The target was a STAS domain-containing protein.

Target sequence: MPLEEWSEDITIASVGDEPAFSEDMANLLQKLDERGDGCPDVVLDLAAVSYLNSSNIAQMLRLRKRLNTAGRQMRICSVEDQVWGVLMITGLDKIFEFTDDVSTALASLQLSA

Starting minibinder sequence: SPVLRRLLRLLRMAIQNKKEFRAMASGLEAAGEDPDLARDLRWAVRYSKAAIAQLRREIRWARAHGGKPMPPN

Predicted structure:
């Protein structure tokens, strides 16, 4: 799973479709737990994701909770139309913060700091 | 009608997602596991119920109006 430490405070996680999605998310959550007090903000890049199932969504909710508990922020970007449909019918479009791409997500996080 | 086809697809997805979220929440609750996730999944079930109702209204509108989308308020 490609993780990019953009800065000391921001990590970019590029996840893929199943079967990789579940493993990628589990590894991300484990890495965040290993950092303890050094938990970064996370940009979740969905560019390689064409579909989300209910388990994938549950993992995204776990990630959001983990970051909220650590006082950190989350951005989701590069969401294609089919994935948008799933997010909208579940209400997650109102819970997560989205940007068009990674660059916009990074700018959004820096402005919120 | 492309509008009607899209609405029917979204309705099918919303119904299926609601069932899956309810089943997952019930499983977590029965196992006594991850109560925060179970709570979020129950919220998603309630949200999906509202989304289904809205989609049914939009489908009824589109059928009555030549497959045109329901106007915003």
């Amino acid at each position: 799973m490609p993780l990019e430490e953009w800065s000391e405070d921001i990590t970019i996680a590029s996840v893929g479709d199943e079967p990789a999605f579940s493993e990628d998310m589990a590894n991300l959550l484990q890495k965040l737990d290993e950092r303890g007090d050094g938990c970064p903000d996370v940009v979740l890049d969905l560019a390689a994701v064409s579909y989300l199932n209910s388990s994938n969504i549950a993992q995204m909710l776990r990630l959001r909770k983990r970051l909220n508990t650590a006082g950190r922020q989350m951005r989701i970007c590069s969401v294609e139309d089919q994935v948008w449909g799933v997010l909208m019918i579940t209400g997650l479009d109102k819970i997560f913060e989205f940007t068009d791409d990674v660059s916009t997500a990074l700018a959004s996080l820096q402005l919120s700091a | 009608s492309p509008v009607l086809r899209r609405l029917l697809r979204l309705l099918r997805m919303a119904i299926q997602n609601k069932k899956e979220f309810r089943a997952m929440a019930s499983g977590l609750e029965a196992a006594g596991e991850d109560p925060d996730l179970a709570r979020d999944l129950r919220w998603a079930v309630r949200y999906s119920k509202a989304a289904i109702a809205q989609l049914r209204r939009e489908i009824r509108w589109a059928r009555a109006h030549g497959g045109k989308p329901m106007p915003p308020n």

Every structure and every effect on binding described here came from computation, not from experiment.

The first trial changed M to F at position 13, in the binder's first helix, and was expected to leave affinity about the same. The methionine had rested against target V86 and I89, whereas the ring met only V86. The starting design remained the current lead.

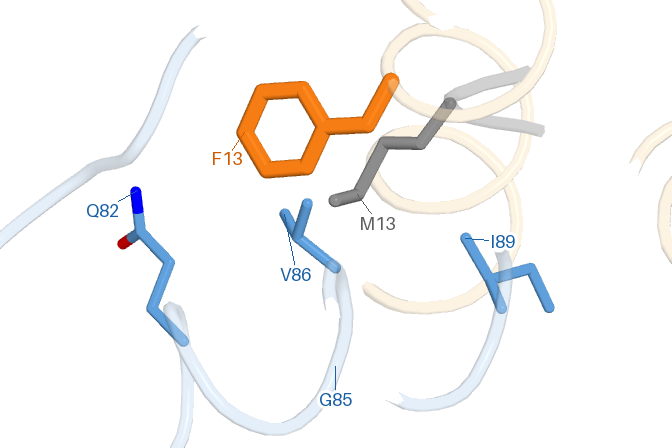
M to F at position 13, with the old side chain in gray, the new one in orange and target residues, including V86 and I89, in blue. Each close-up shows one of several predicted models, with close polar atoms joined by dashes; the description keeps to bonds found in a majority of the models.

Substituting Y to L at position 47, in the second helix, was computed to be unfavorable. The tyrosine had covered target I89, T90, G91 and K94 and formed a hydrogen bond with K94. The leucine could not be placed reliably, so loss of those contacts was only a possible explanation.

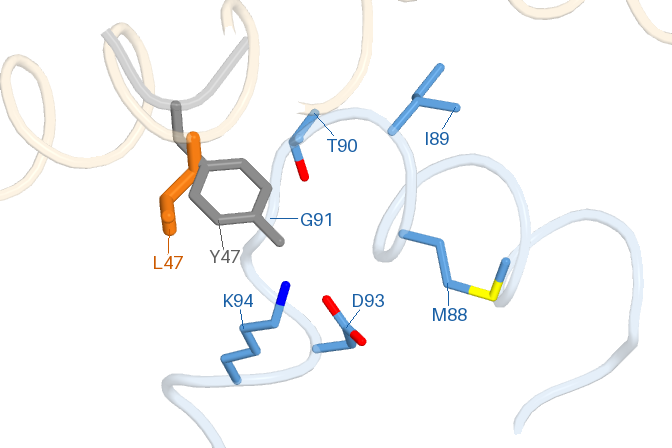
Y to L at position 47, beside target I89, T90, G91 and K94.

The third trial combined E to N at position 20, F to W at position 21 and Y to W at position 47, and was expected to reduce affinity. In the current lead, binder E20 hydrogen-bonded to target S54, binder F21 lay against target S54, I57 and T90, and binder Y47 reached the patch around target G91. The variant's geometry was uncertain, and no single substitution could be blamed.

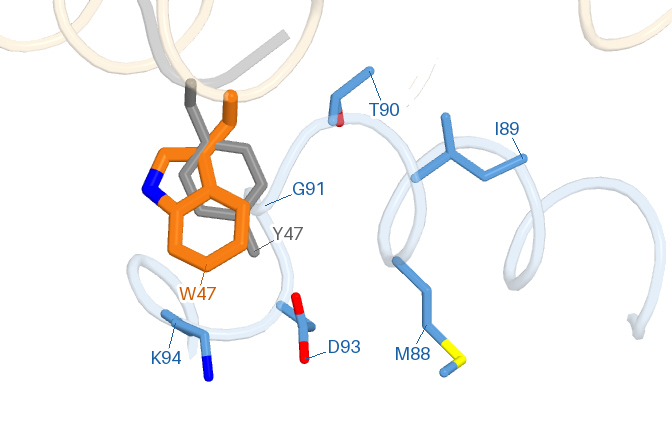
Y to W at position 47, near target I89, T90, G91 and K94.

With G to A at position 27, in the first helix, predicted affinity was essentially unchanged. Neither residue made lasting contact with the target. Binder M24 picked up a contact with target A58, but the substitution was not kept.

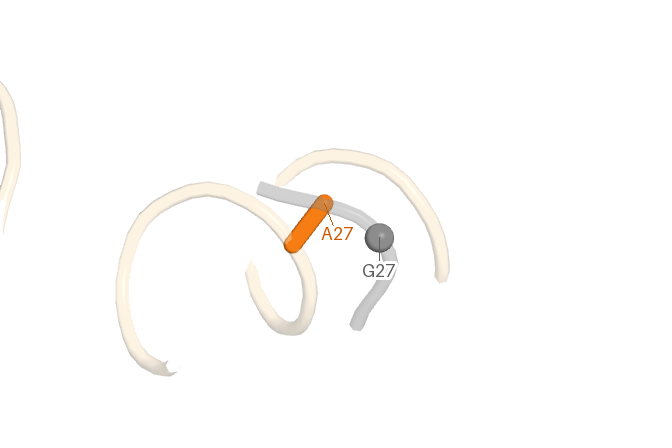
G to A at position 27, with no target residue near enough to be drawn.

Next, M to V at position 24, also in the first helix, was computed to be unfavorable. The methionine had touched target S54. A shorter, branched side chain may have lacked the reach or suited the helix less well, but the model gave no dependable placement for the valine.

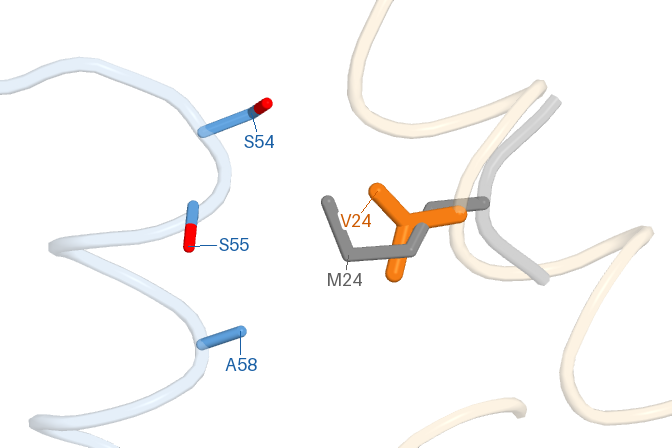
M to V at position 24, facing target S54, S55 and A58.

Changing A to S at position 44, in the second helix, was expected to enhance affinity greatly. Alanine had only grazed target T90, while serine formed a hydrogen bond to its backbone. Binder S48 also gained a hydrogen bond to the backbone of target I89, and binder F21 and M24 reached target L92 and A58, respectively. The hydroxyl plausibly supplied a polar partner while adding little bulk. This design became the current lead.

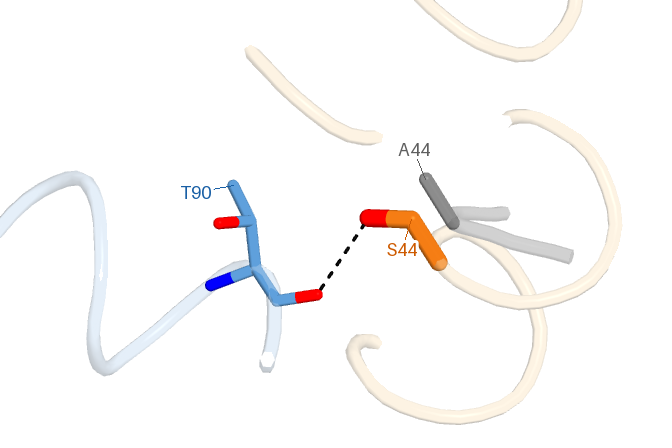
A to S at position 44, next to target T90.

The seventh trial, N to F at position 17 in the first helix, was computed to be strongly favorable. Asparagine had contacted only target T90, but phenylalanine spread across N53, S54, I57, V86 and T90. Binder D40 also came against target L61. The broad ring probably buried the nonpolar surface of target I57 and V86, which the small amide had not reached. The substitution was carried forward.

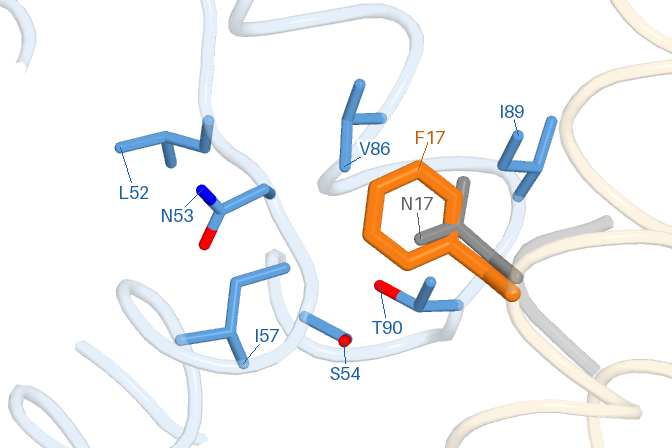
N to F at position 17, among target N53, S54, I57, V86 and T90.

At the same site, F to Q at position 17 was expected to reduce affinity. Glutamine kept target V86 and T90 but gave up N53, S54 and I57, and binder L10 lost touch with target I89. Both amides had now fared worse than the ring, suggesting a preference for hydrophobic bulk. Binder F17 stayed.

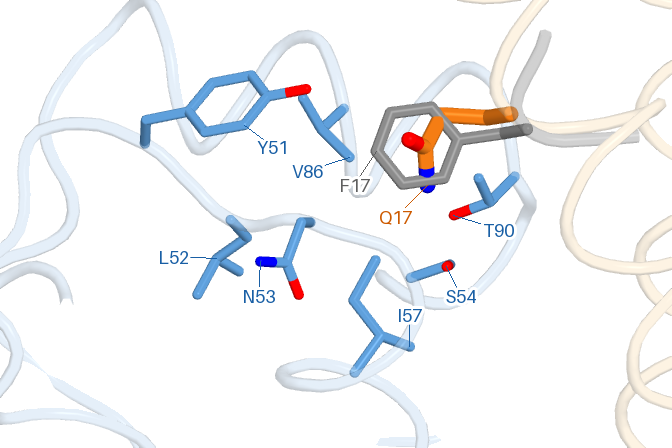
F to Q at position 17, with target N53, S54, I57, V86 and T90.

Together, F to Y at position 21, D to E at loop position 34 and S to L at position 44 were computed to be strongly unfavorable. The tyrosine retained the phenylalanine's partners, and the glutamate preserved a salt bridge to target R62. Leucine traded the hydrogen bond to target T90 for contact with L92, while binder D40, W43 and Y47 lost target L61, G91 and I89, respectively. Position 44 was the natural suspect, although this trial did not isolate it.

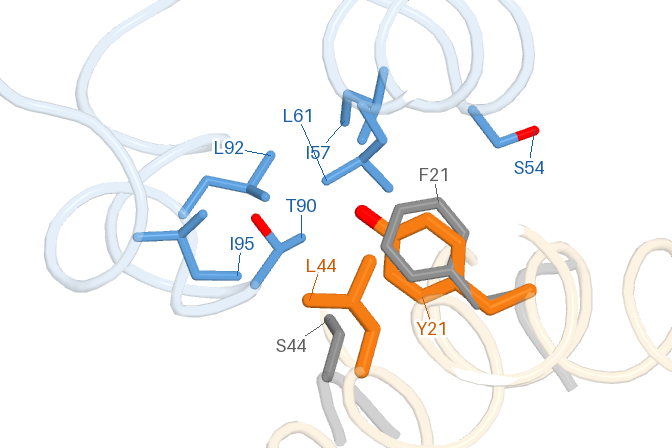
F to Y at position 21 and S to L at position 44, near target S54, I57, T90 and L92.

The tenth trial altered the first helix with V to T at position 3, I to K at position 15 and E to G at position 20, a set expected to reduce affinity sharply. Positions 3 and 15 had no persistent target partners before or after. Glycine gave up the hydrogen bond to target S54 and may also have loosened the helix. Binder F17 gained target L52, but binder L10 and S48 lost their links to target I89. The substitutions' separate effects were unresolved, and none was kept.

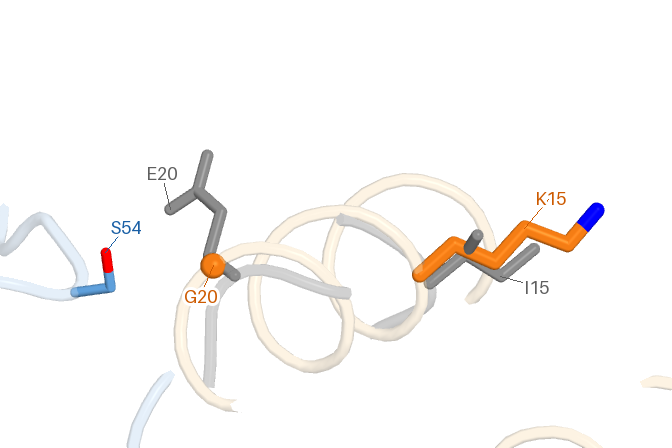
E to G at position 20 and I to K at position 15, shown with target S54.

On its own, S to H at position 48, in the second helix, was computed to be highly unfavorable. The serine's hydrogen bond to the backbone of target I89 gave way to a contact with target T90. The bulky, polar ring apparently offered too little in exchange.

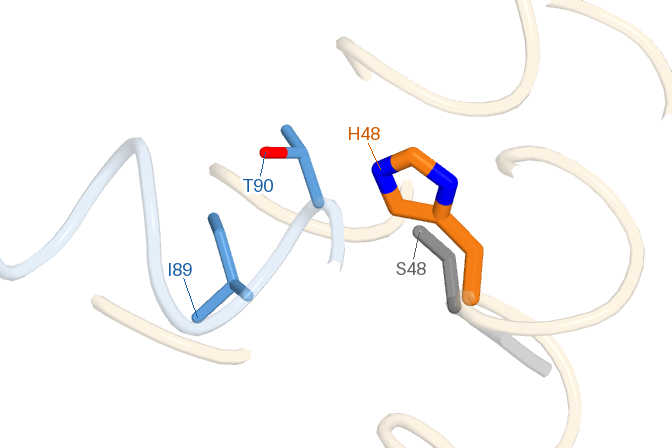
S to H at position 48, beside target I89 and T90.

Little change in affinity was expected from Y to F at position 47. Both rings lay against target I89, T90, G91 and K94. In the current lead the tyrosine no longer hydrogen-bonded to target K94, which may explain why its hydroxyl was dispensable. The substitution was not adopted.

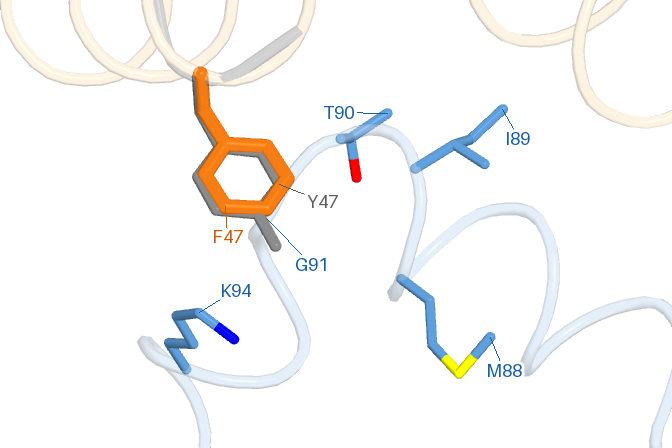
Y to F at position 47, alongside target I89, T90, G91 and K94.

The thirteenth trial joined M to Q at position 13, Y to Q at position 47 and S to L at position 48, and was computed to be favorable. Binder Q13 only brushed target V86 and I89, where methionine had leaned on I89. Binder Q47 kept target T90 and G91 but released I89 and K94. Leucine replaced the backbone hydrogen bond with packing against target I89 and T90, and binder A51 gained contact with target I89 as binder L10 lost it.

The hydrogen bond at position 48 was therefore not essential in this setting, and leucine may have matched the nonpolar target I89 better than histidine had. Credit belonged to the set as a whole, and all three substitutions entered the current lead.

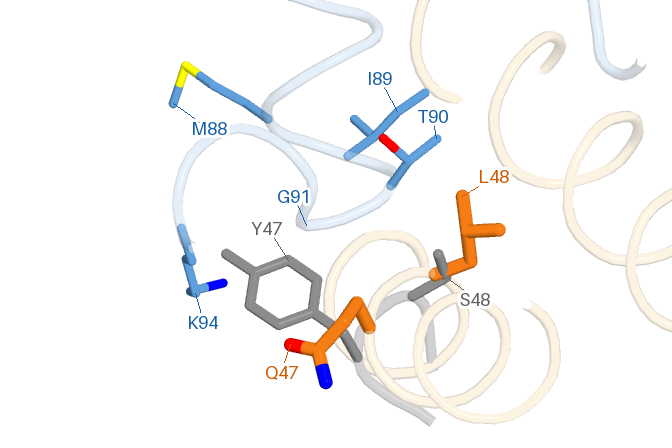
Y to Q at position 47 and S to L at position 48, near target I89, T90, G91 and K94.

Combining F to Q at position 17, E to S at position 20 and L to V at position 37 was expected to reduce affinity greatly. The ring's broad footprint shrank to glancing contact with target V86 and T90, and serine lacked the glutamate's hydrogen bond to target S54. Valine, in the second helix, still met target A58, L61 and R62. Binder L10 lost target G85, and new contacts from binder F21, M24 and L41 did not make up the deficit. The result agreed with the earlier single substitution of glutamine at position 17, though the other changes may have contributed.

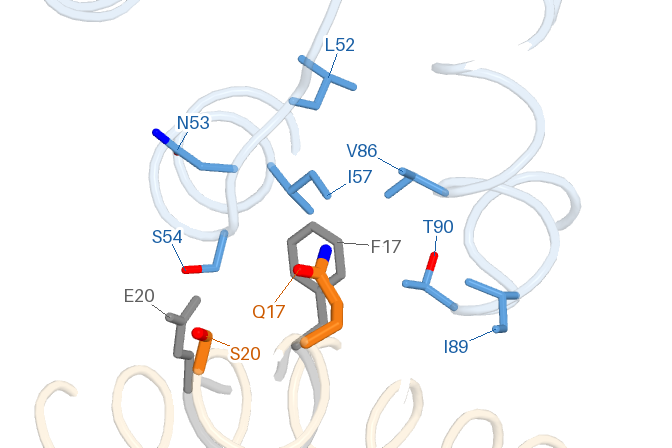
F to Q at position 17 and E to S at position 20, with target S54, I57, V86 and T90.

Early in the first helix, R to Q at position 6 was computed to be roughly neutral. Neither side chain engaged the target consistently. A hydrogen bond appeared between binder Q47 and target K94 without evident benefit, and the current lead stood.

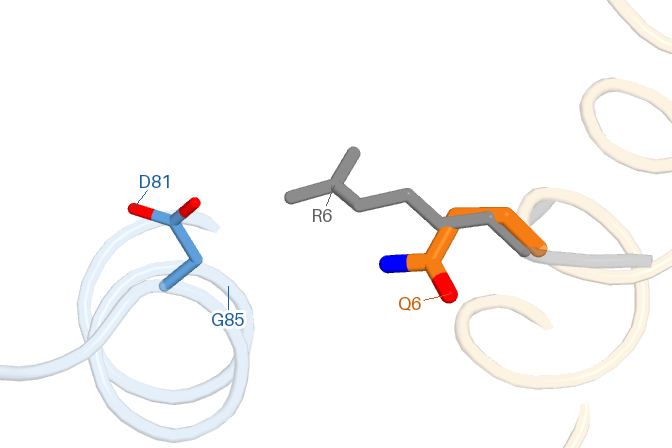
R to Q at position 6, shown with target D81 and G85.

Made alone, S to L at position 44 was expected to reduce affinity. Leucine touched target T90 and L92, but its side chain could not hydrogen-bond to the T90 backbone. Binder F21 and Q47 both lost target T90, and binder D40 lost target L61. With alanine and leucine each inferior to serine, the site appeared to favor a small hydrogen-bond donor.

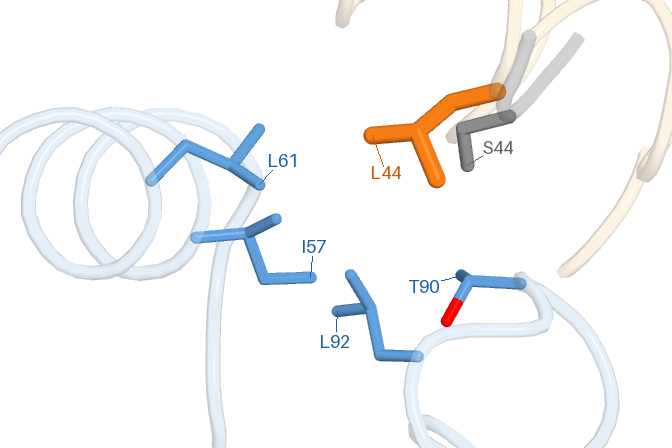
S to L at position 44, among target I57, L61, T90 and L92.

Farther along the second helix, A to S at position 51 left predicted affinity about level and was not kept. Serine maintained the alanine's contact with target I89 and added a hydrogen bond to its backbone, while binder Q47 bonded to target K94. The contacts did not explain why these additions brought no gain.

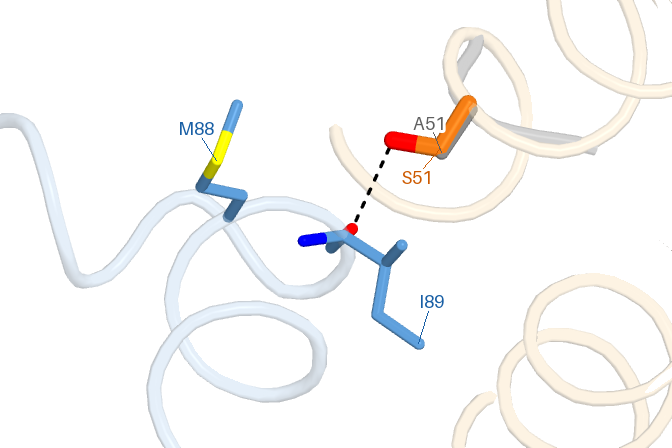
A to S at position 51, next to target M88 and I89.

The eighteenth trial, Q to Y at position 13, was computed to be neither favorable nor unfavorable. Tyrosine settled against target Y51 and V86, where glutamine had skimmed V86 and I89, and binder Q47 again bonded to target K94. As with phenylalanine earlier, a ring here offered no clear advantage, so the glutamine remained.

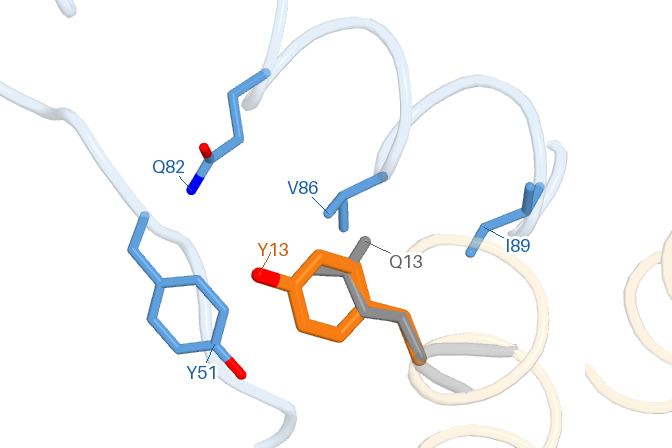
Q to Y at position 13, near target Y51, V86 and I89.

The best design overall came from the thirteenth trial and was predicted to bind far more strongly than the starting design. It carried M to Q at position 13, N to F at position 17, A to S at position 44, Y to Q at position 47 and S to L at position 48, and its interface was modelled with confidence.

Final sequence: SPVLRRLLRLLRQAIQFKKEFRAMASGLEAAGEDPDLARDLRWSVRQLKAAIAQLRREIRWARAHGGKPMPPN

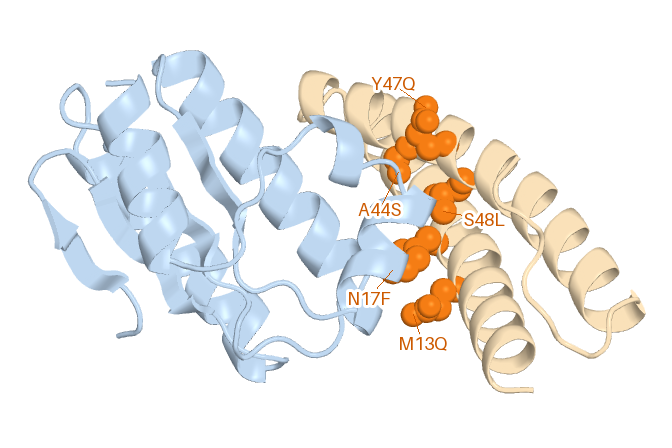
The whole final complex, with the target in pale blue, the binder in pale orange and the side chains that differ from the start as orange spheres.

Above all, the predictions favored two binder features: a hydrophobic ring at position 17, spanning target N53, S54, I57, V86 and T90, and a small hydroxyl at position 44, bonded to the target T90 backbone. They also supported keeping binder M24 and, on evidence from combined substitutions only, E20 and F21, all beside target S54. At position 48, near target I89, they accepted serine and preferred leucine when it came with glutamines at positions 13 and 47.

Around this core, binder L37 and W43 supplied nonpolar contact, and the acidic binder D34 and D36 paired with target R62 and K65, although none of these was tested alone. The substitutions tried singly at binder positions 6, 13, 27 and 51 mattered little. The predictions favored avoiding an amide at position 17, valine at 24, alanine or leucine at 44, leucine at 47 and histidine at 48.